# Fitting a minibinder to a histidine phosphatase family protein

How can a small protein cover oily side chains without stranding the polar groups beside them? Burying hydrocarbon is generally favorable, but a polar group that loses its water needs a new partner. The target here, a histidine phosphatase family protein from Eubacteriales, mixes both kinds of surface across helices and loops.

Target sequence: MLKLYLVRHGETLWNQENKVLGRTDIPLNERGIAQARALGEKLRDISFDHIYTSPLQRAEETANCIAAAQKNPGDIVPEKAAELIEMNFGTCEGLPRDSEAYQTEKHRYFARYEGGESFLDVAARIYPYLQRLRREHNGETILLVTHNGICRMITSYFHPMSNDGFETFTQGNAEEQFFIMP

Starting binder, 67 residues: MTDEEFDELLEEVVEQILENHGKLTIQEAIKIFVQLIQKYAENEDDAEDMLEKLREAYEYLDEEFED

The predicted pose of the binder on its target:
């Protein structure tokens, strides 16, 4: 059995501005830092065996805030996992989410965003990664700090979603979910 | 498995998915494709080749699942 906590990074300027944010390495804004610190306090009584983070700074900063709030700071250091990096939205990076250019391309289940990835691409790296975590961390409690696109794919791994539920999926900034892998 | 054997299996799986439209969600289809890769890929390079074939073959399927 593996206990899995799943966190979306804190707020960034591009989240605040409602811009498409994938591989562009935008840092947390001031509210995002405050959110990450508050989440660290909320989770301080959970003894994580490992904290894994996306290599993008907004996720790493969030993971660092959570690690710093643990009862034994310095005993756990967030580790980067390439699999946790956000979906590559290609030429849609930085576009307003309500722009026609983005709305025309946002249903990329199998076909890639221009210069980017599809949801199939993301699943193909995330689903095996979850199975590897289950094999390697049996009996442990693990935290993953990542992005909305990855949270969507991980959530869909555990729970059936309608097409509408998948399309509208969002996990709040610095918000956590919990799963058990039996 | 050979490239030809995977192509034939993929075609059969696609036909089943299309015959069951409205009964299979896009997430279920994605999960099936990833499971095929995991079951039949001999190594990471083979898995990447299979993933590329899936993307090329089903790029147009996004329209079939939008409803």

The binder meets the site with its second and third helices, and all mutations are in the binder. Every structure, and every verdict on whether binding rises, falls or holds, is computed rather than measured.

## Ala47Phe and Phe65His

How do Ala47Phe and Phe65His change binding to the target?

Prediction: They boost it.

Both sit in helix 3. Ala47 has no lasting contact, whereas Phe47 reaches the target's Ala124. His65 gives up the contact Phe65 made with target Phe110. The added packing may outweigh that loss, but neither mutation is tested alone. Both carry forward.

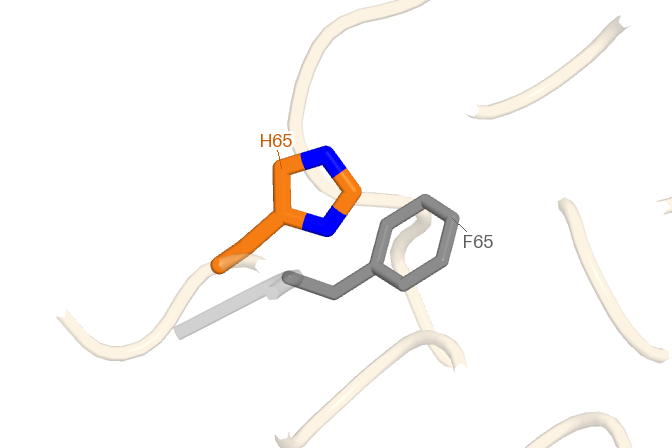
Phe65His, with the old binder laid onto the new pose and no target residue near enough to draw; close-ups show old side chains gray, new ones orange and target residues blue. In every panel, a dashed line is a polar contact in that particular model; the text counts only contacts that most of the models share.

## Phe33Trp

Does Phe33Trp improve binding over the best design so far?

Prediction: No, binding declines sharply.

In helix 2, Phe33 lies against the target's Phe110 and Leu120. Tryptophan keeps only Leu120, suggesting that its larger ring fits this spot poorly. Phe33 stays.

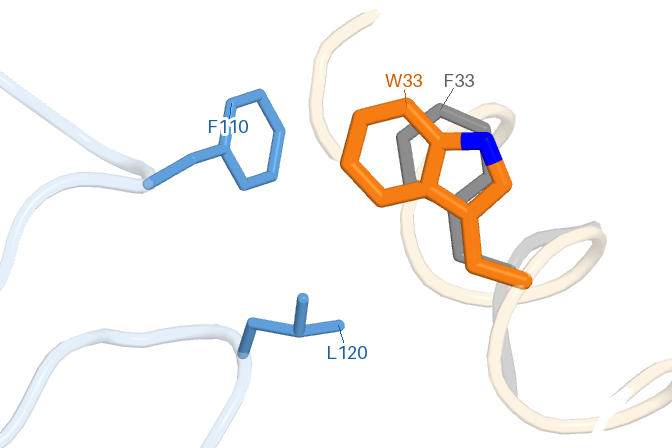
Phe33Trp with target Phe110 and Leu120.

## Ile26Asp, Gln38Met and Arg55His

With Ile26Asp, Gln38Met and Arg55His, is binding tightened or loosened?

Prediction: Loosened, by the look of it.

The pose shifts. In helix 2, Asp26 gains a hydrogen bond to target Asn163 but leaves Phe166, while Met38 trades a hydrogen bond to target Gln131 for broader packing. In helix 3, His55 moves from the target's Phe110 and Ala111 toward Arg112, Ser118 and Leu120. Placing aspartate's charge beside aromatic rings may be costly, though the cause is not isolated. None is kept.

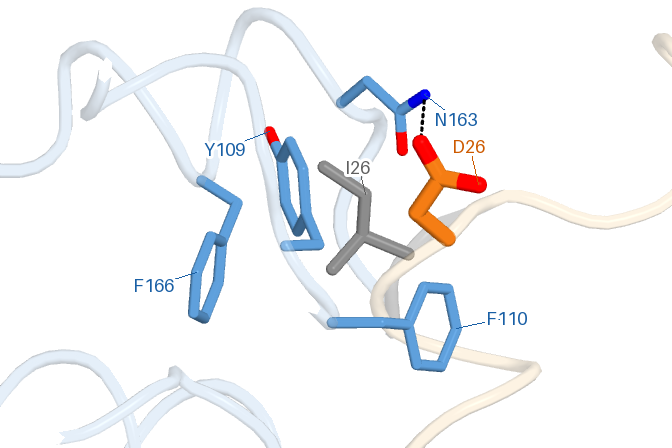
Ile26Asp with target Tyr109, Phe110, Asn163 and Phe166.

## Ala29Leu, Val34Trp and Tyr58Ile

Is the variant with Ala29Leu, Val34Trp and Tyr58Ile an improvement or a regression?

Prediction: A large regression.

Leu29 touches target Phe110, as alanine did. Further along helix 2, Trp34 loses valine's contact with target Ala123 and spreads toward Ala124 and Pro128. In helix 3, Ile58 exchanges target Tyr109 for Leu120. The binder's Phe33 also leaves target Phe110, so the altered shapes may disturb neighboring packing. The variant is dropped.

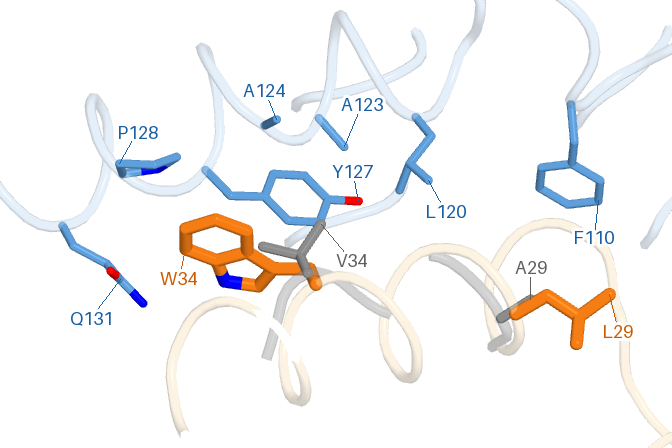
Val34Trp and Ala29Leu with target residues including Phe110, Ala123, Ala124 and Tyr127.

## Val34Pro

What does Val34Pro do to binding?

Prediction: It erodes it severely.

Val34 rests on the target's Ala123 and Tyr127; with proline, no reliable bound arrangement emerges. Proline lacks the backbone NH that helical hydrogen bonding needs, so it probably distorts helix 2. Valine stays.

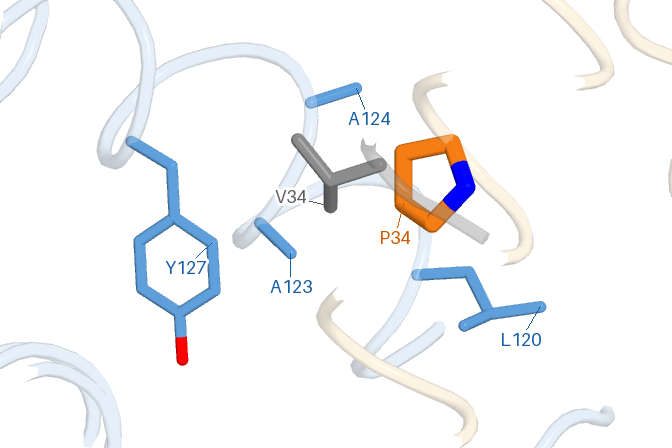
Val34Pro with target Leu120, Ala123, Ala124 and Tyr127.

## Ile30Gln

Does Ile30Gln bind better than the best design so far?

Prediction: No, binding falls steeply.

From helix 2, Ile30 nestles among the target's Phe110, Tyr127, Met153 and Phe166. The glutamine variant cannot be placed with confidence, probably because its amide is poorly satisfied in such oily surroundings. Isoleucine stays.

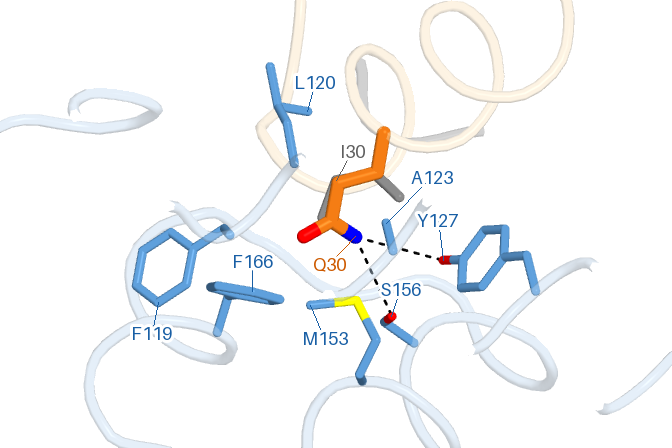
Ile30Gln with target residues including Phe119, Leu120, Tyr127, Met153 and Phe166.

## Tyr58Trp

Does Tyr58Trp tighten or loosen binding?

Prediction: It appears to tighten it.

Both rings lie against the target's Tyr109 and Phe110, so contact partners alone do not explain the gain. Tryptophan's broader face may cover this loop more fully. Trp58 carries forward.

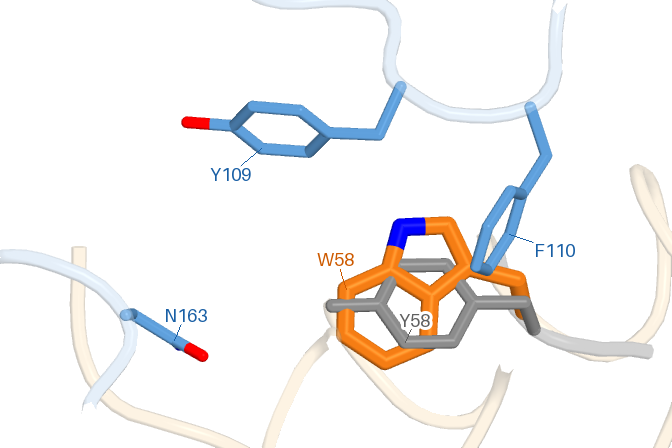
Tyr58Trp with target Tyr109, Phe110 and Asn163.

## Phe33Leu and Gln38Asn

Are Phe33Leu and Gln38Asn together a step forward or back?

Prediction: A long step back.

Leu33 still meets target Phe110 and Leu120, but without an aromatic face. The shorter Asn38 loses the hydrogen bond to target Gln131 and only grazes Ala124 and Pro128. Either could be responsible, and neither is kept.

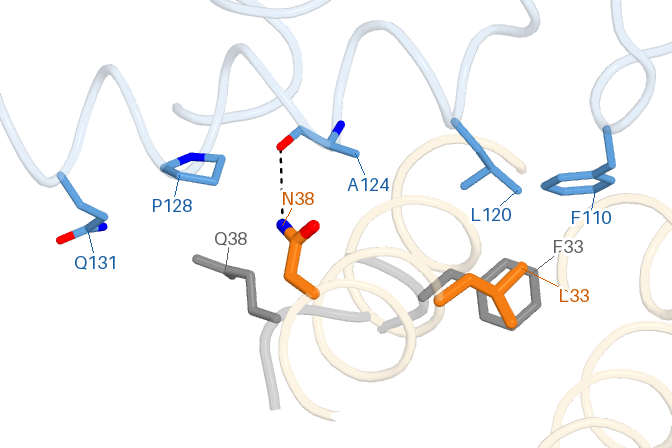
Phe33Leu and Gln38Asn with target Phe110, Leu120, Ala124, Pro128 and Gln131.

## Gln38Tyr, Phe47Gln and Leu51Pro

How do Gln38Tyr, Phe47Gln and Leu51Pro affect binding?

Prediction: They weaken it greatly.

The original residues touch the target's Pro128 and Gln131, Ala124, and Leu120, respectively. Afterward, the binding pose is uncertain. Proline within helix 3 is a plausible culprit, although the other mutations may contribute. All are discarded.

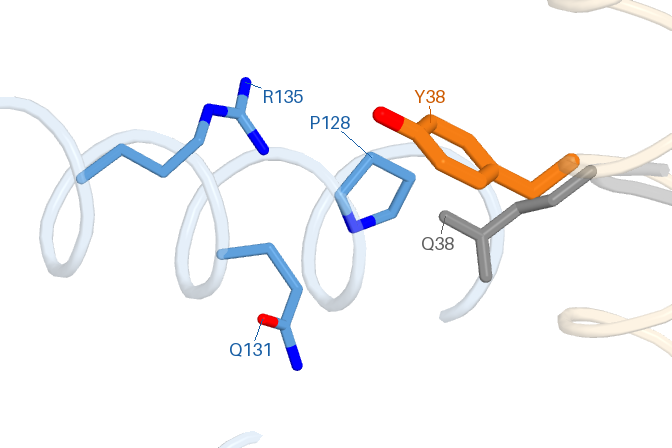
Gln38Tyr with target Pro128, Gln131 and Arg135.

## Gln27Thr, Ala29Met and Gln38Ile

Has binding improved with Gln27Thr, Ala29Met and Gln38Ile?

Prediction: No, it has declined markedly.

These helix 2 mutations leave no dependable pose. Gln27 had hydrogen-bonded to the backbone of target Ser156, Ala29 had touched target Phe110, and Gln38 had bonded to target Gln131. Threonine may be too short, methionine may crowd its neighbors, and isoleucine's side chain cannot hydrogen-bond. None carries forward.

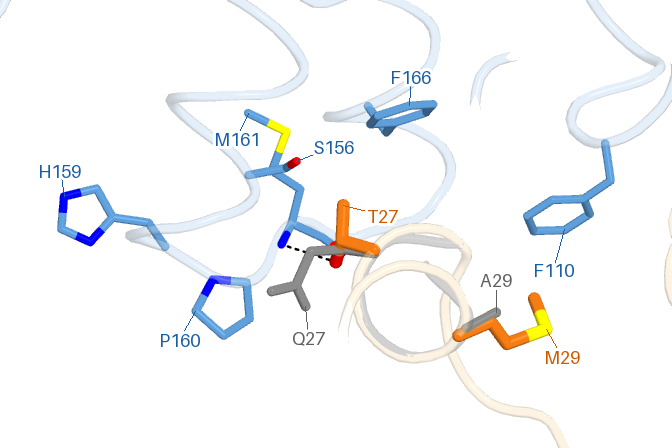
Gln27Thr and Ala29Met with target residues including Phe110, Ser156, Pro160 and Met161.

## Gln38Glu and Arg55Glu

With Gln38Glu and Arg55Glu, is binding tighter or looser?

Prediction: Much looser, it seems.

Glu38 loses the hydrogen bond to target Gln131 and merely brushes the surface. Glu55 retains contact with target Phe110 and Ala111 and, like the binder's Glu59, forms a salt bridge with target Arg108. Exposed salt bridges often contribute little, which may be why they cannot rescue this pair. Both mutations are dropped.

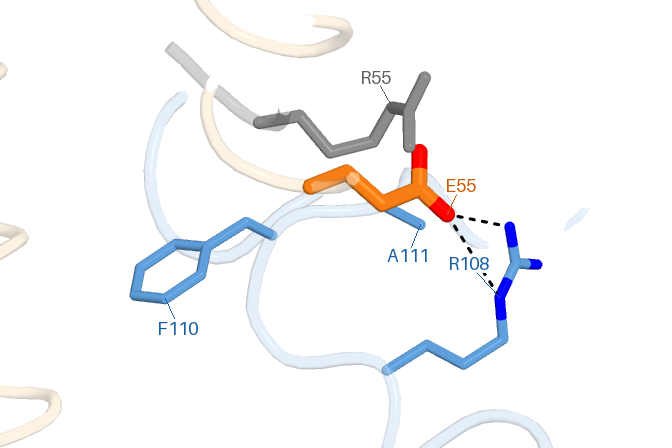
Arg55Glu with target Arg108, Phe110 and Ala111.

## Asn43Asp

Is Asn43Asp an improvement or a regression?

Prediction: Neither; it performs on par.

This binder loop position makes no persistent target contact with either residue, so the new charge probably stays in water. Asn43 is retained.

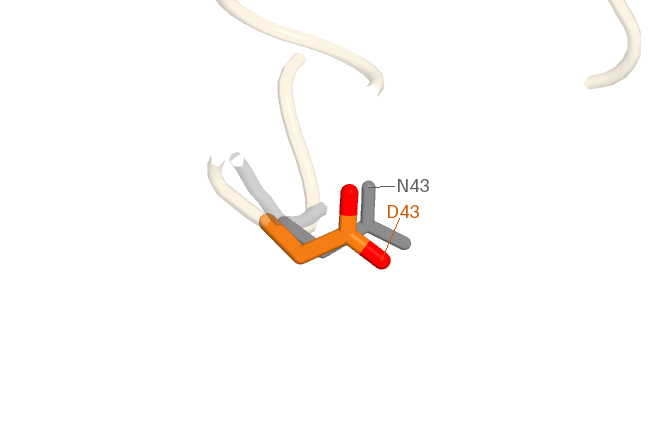
Asn43Asp, with no target residue near enough to draw.

## Phe47Ile, Glu48Gly and Leu54Gln

What happens to binding with Phe47Ile, Glu48Gly and Leu54Gln?

Prediction: It erodes badly.

Beforehand, Phe47 covers target Ala124, Glu48 pairs with target Arg112, and Leu54 meets target Leu120. The variant has no trustworthy pose. Flexible glycine may destabilize helix 3, and glutamine brings polarity to an oily contact, but their effects cannot be separated. Nothing is kept.

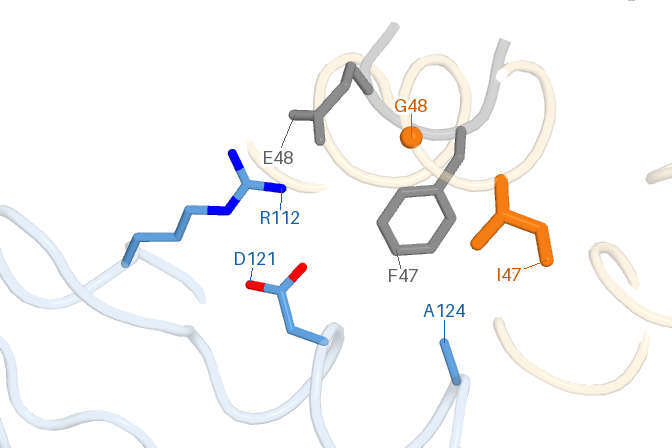
Phe47Ile and Glu48Gly with target Arg112, Asp121 and Ala124.

## Thr25Ser, Ile26Asn and Arg55Tyr

Do Thr25Ser, Ile26Asn and Arg55Tyr improve on the best design so far?

Prediction: Yes, binding improves.

In the loop before helix 2, Thr25 scarcely reaches the target, whereas Ser25 hydrogen-bonds to its Met161 backbone. Asn26 keeps the backbone hydrogen bond to target Asn163 and, unlike the earlier aspartate, is uncharged.

Arg55 had rested on target Phe110 and Ala111. Tyr55 packs against the target's Phe110, Arg112 and Leu120 and hydrogen-bonds to its Ser118 and Asp121. A ring tipped with a hydroxyl seems suited to this mixed surface. The binder's Gln27 also gains hydrogen bonds to target Tyr127 and the Met161 backbone. The mutations share the credit and carry forward together.

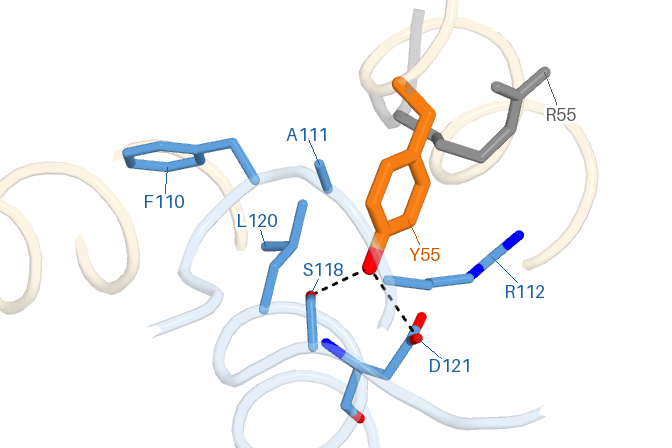
Arg55Tyr, with the old binder laid onto the new pose, beside target Phe110, Ala111, Arg112, Ser118, Leu120 and Asp121.

## Leu24Ile, Gln38Met and Glu42Asp

Do Leu24Ile, Gln38Met and Glu42Asp tighten or loosen binding?

Prediction: Seemingly neither.

Binder loop positions 24 and 42 have no stable target contact before or after. Met38 loses the hydrogen bond to target Gln131 but packs along Tyr127, Pro128 and Gln131, perhaps an even trade. That bond therefore looks replaceable. The best design so far is unchanged.

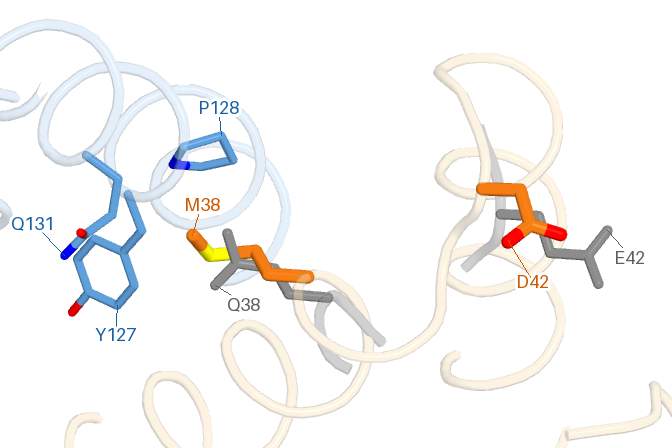
Gln38Met and Glu42Asp with target Tyr127, Pro128 and Gln131.

## Trp58Phe

Is Trp58Phe a gain or a setback for binding?

Prediction: A major setback.

Either ring touches target Phe110, though the binder's Gln27 loses its bond to the target's Met161 backbone. These contacts hardly explain so large a drop, but together with Tyr58Trp the result suggests that ring size matters. Trp58 stays.

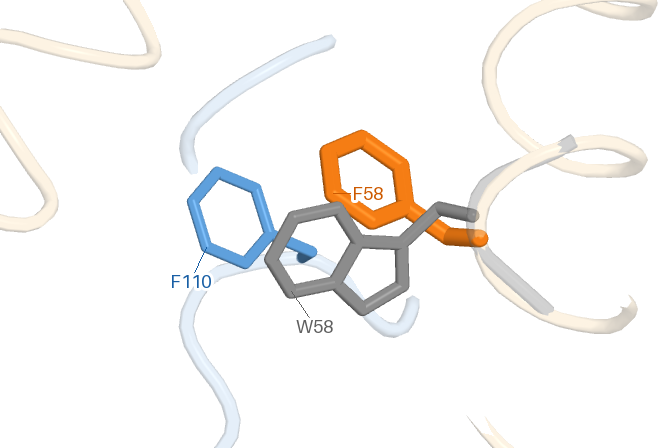
Trp58Phe with target Phe110.

## What this target wants from a binder

The best design overall carries Thr25Ser, Ile26Asn, Ala47Phe, Arg55Tyr, Tyr58Trp and Phe65His. It is predicted to bind far better than the starting design, with a confidently modelled interface.

Final sequence: MTDEEFDELLEEVVEQILENHGKLSNQEAIKIFVQLIQKYAENEDDFEDMLEKLYEAWEYLDEEHED

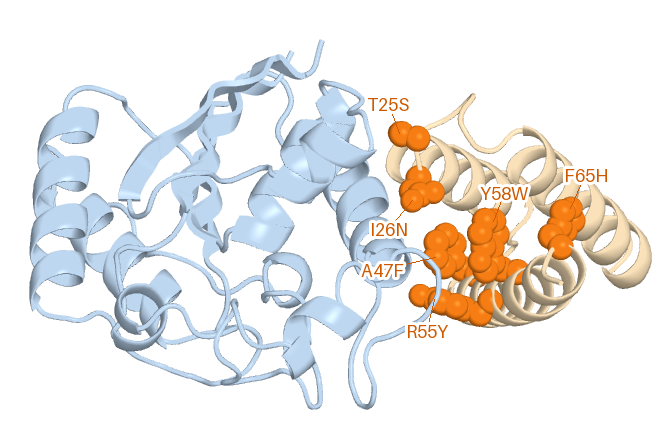
The whole final complex, with the target pale blue, the binder pale orange and side chains that differ from the start as orange spheres.

The predictions favor a closely fitted hydrophobic center over the target's Phe110, Leu120, Ala123, Ala124 and Tyr127. Single mutations give the clearest support: the binder wants isoleucine's nonpolar bulk at 30, phenylalanine at 33, a compact nonproline residue such as valine at 34, and broad tryptophan at 58. Phe47, Leu51 and Leu54 extend this surface.

Around it, with evidence only from combined mutations, they favor neutral hydrogen-bonding residues: Ser25, Asn26 and Gln27 by the target's Met161 and Asn163, and Tyr55 by its Ser118 and Asp121. Position 38 accepts long, flexible, uncharged glutamine or methionine.

They disfavor proline in the contact helices, polar residues in the oily center, a larger ring at 33 and a smaller one at 58. Acidic residues at 26, 38 and 55 appear only in variants predicted to bind worse, while conservative changes in loops away from the target offer little.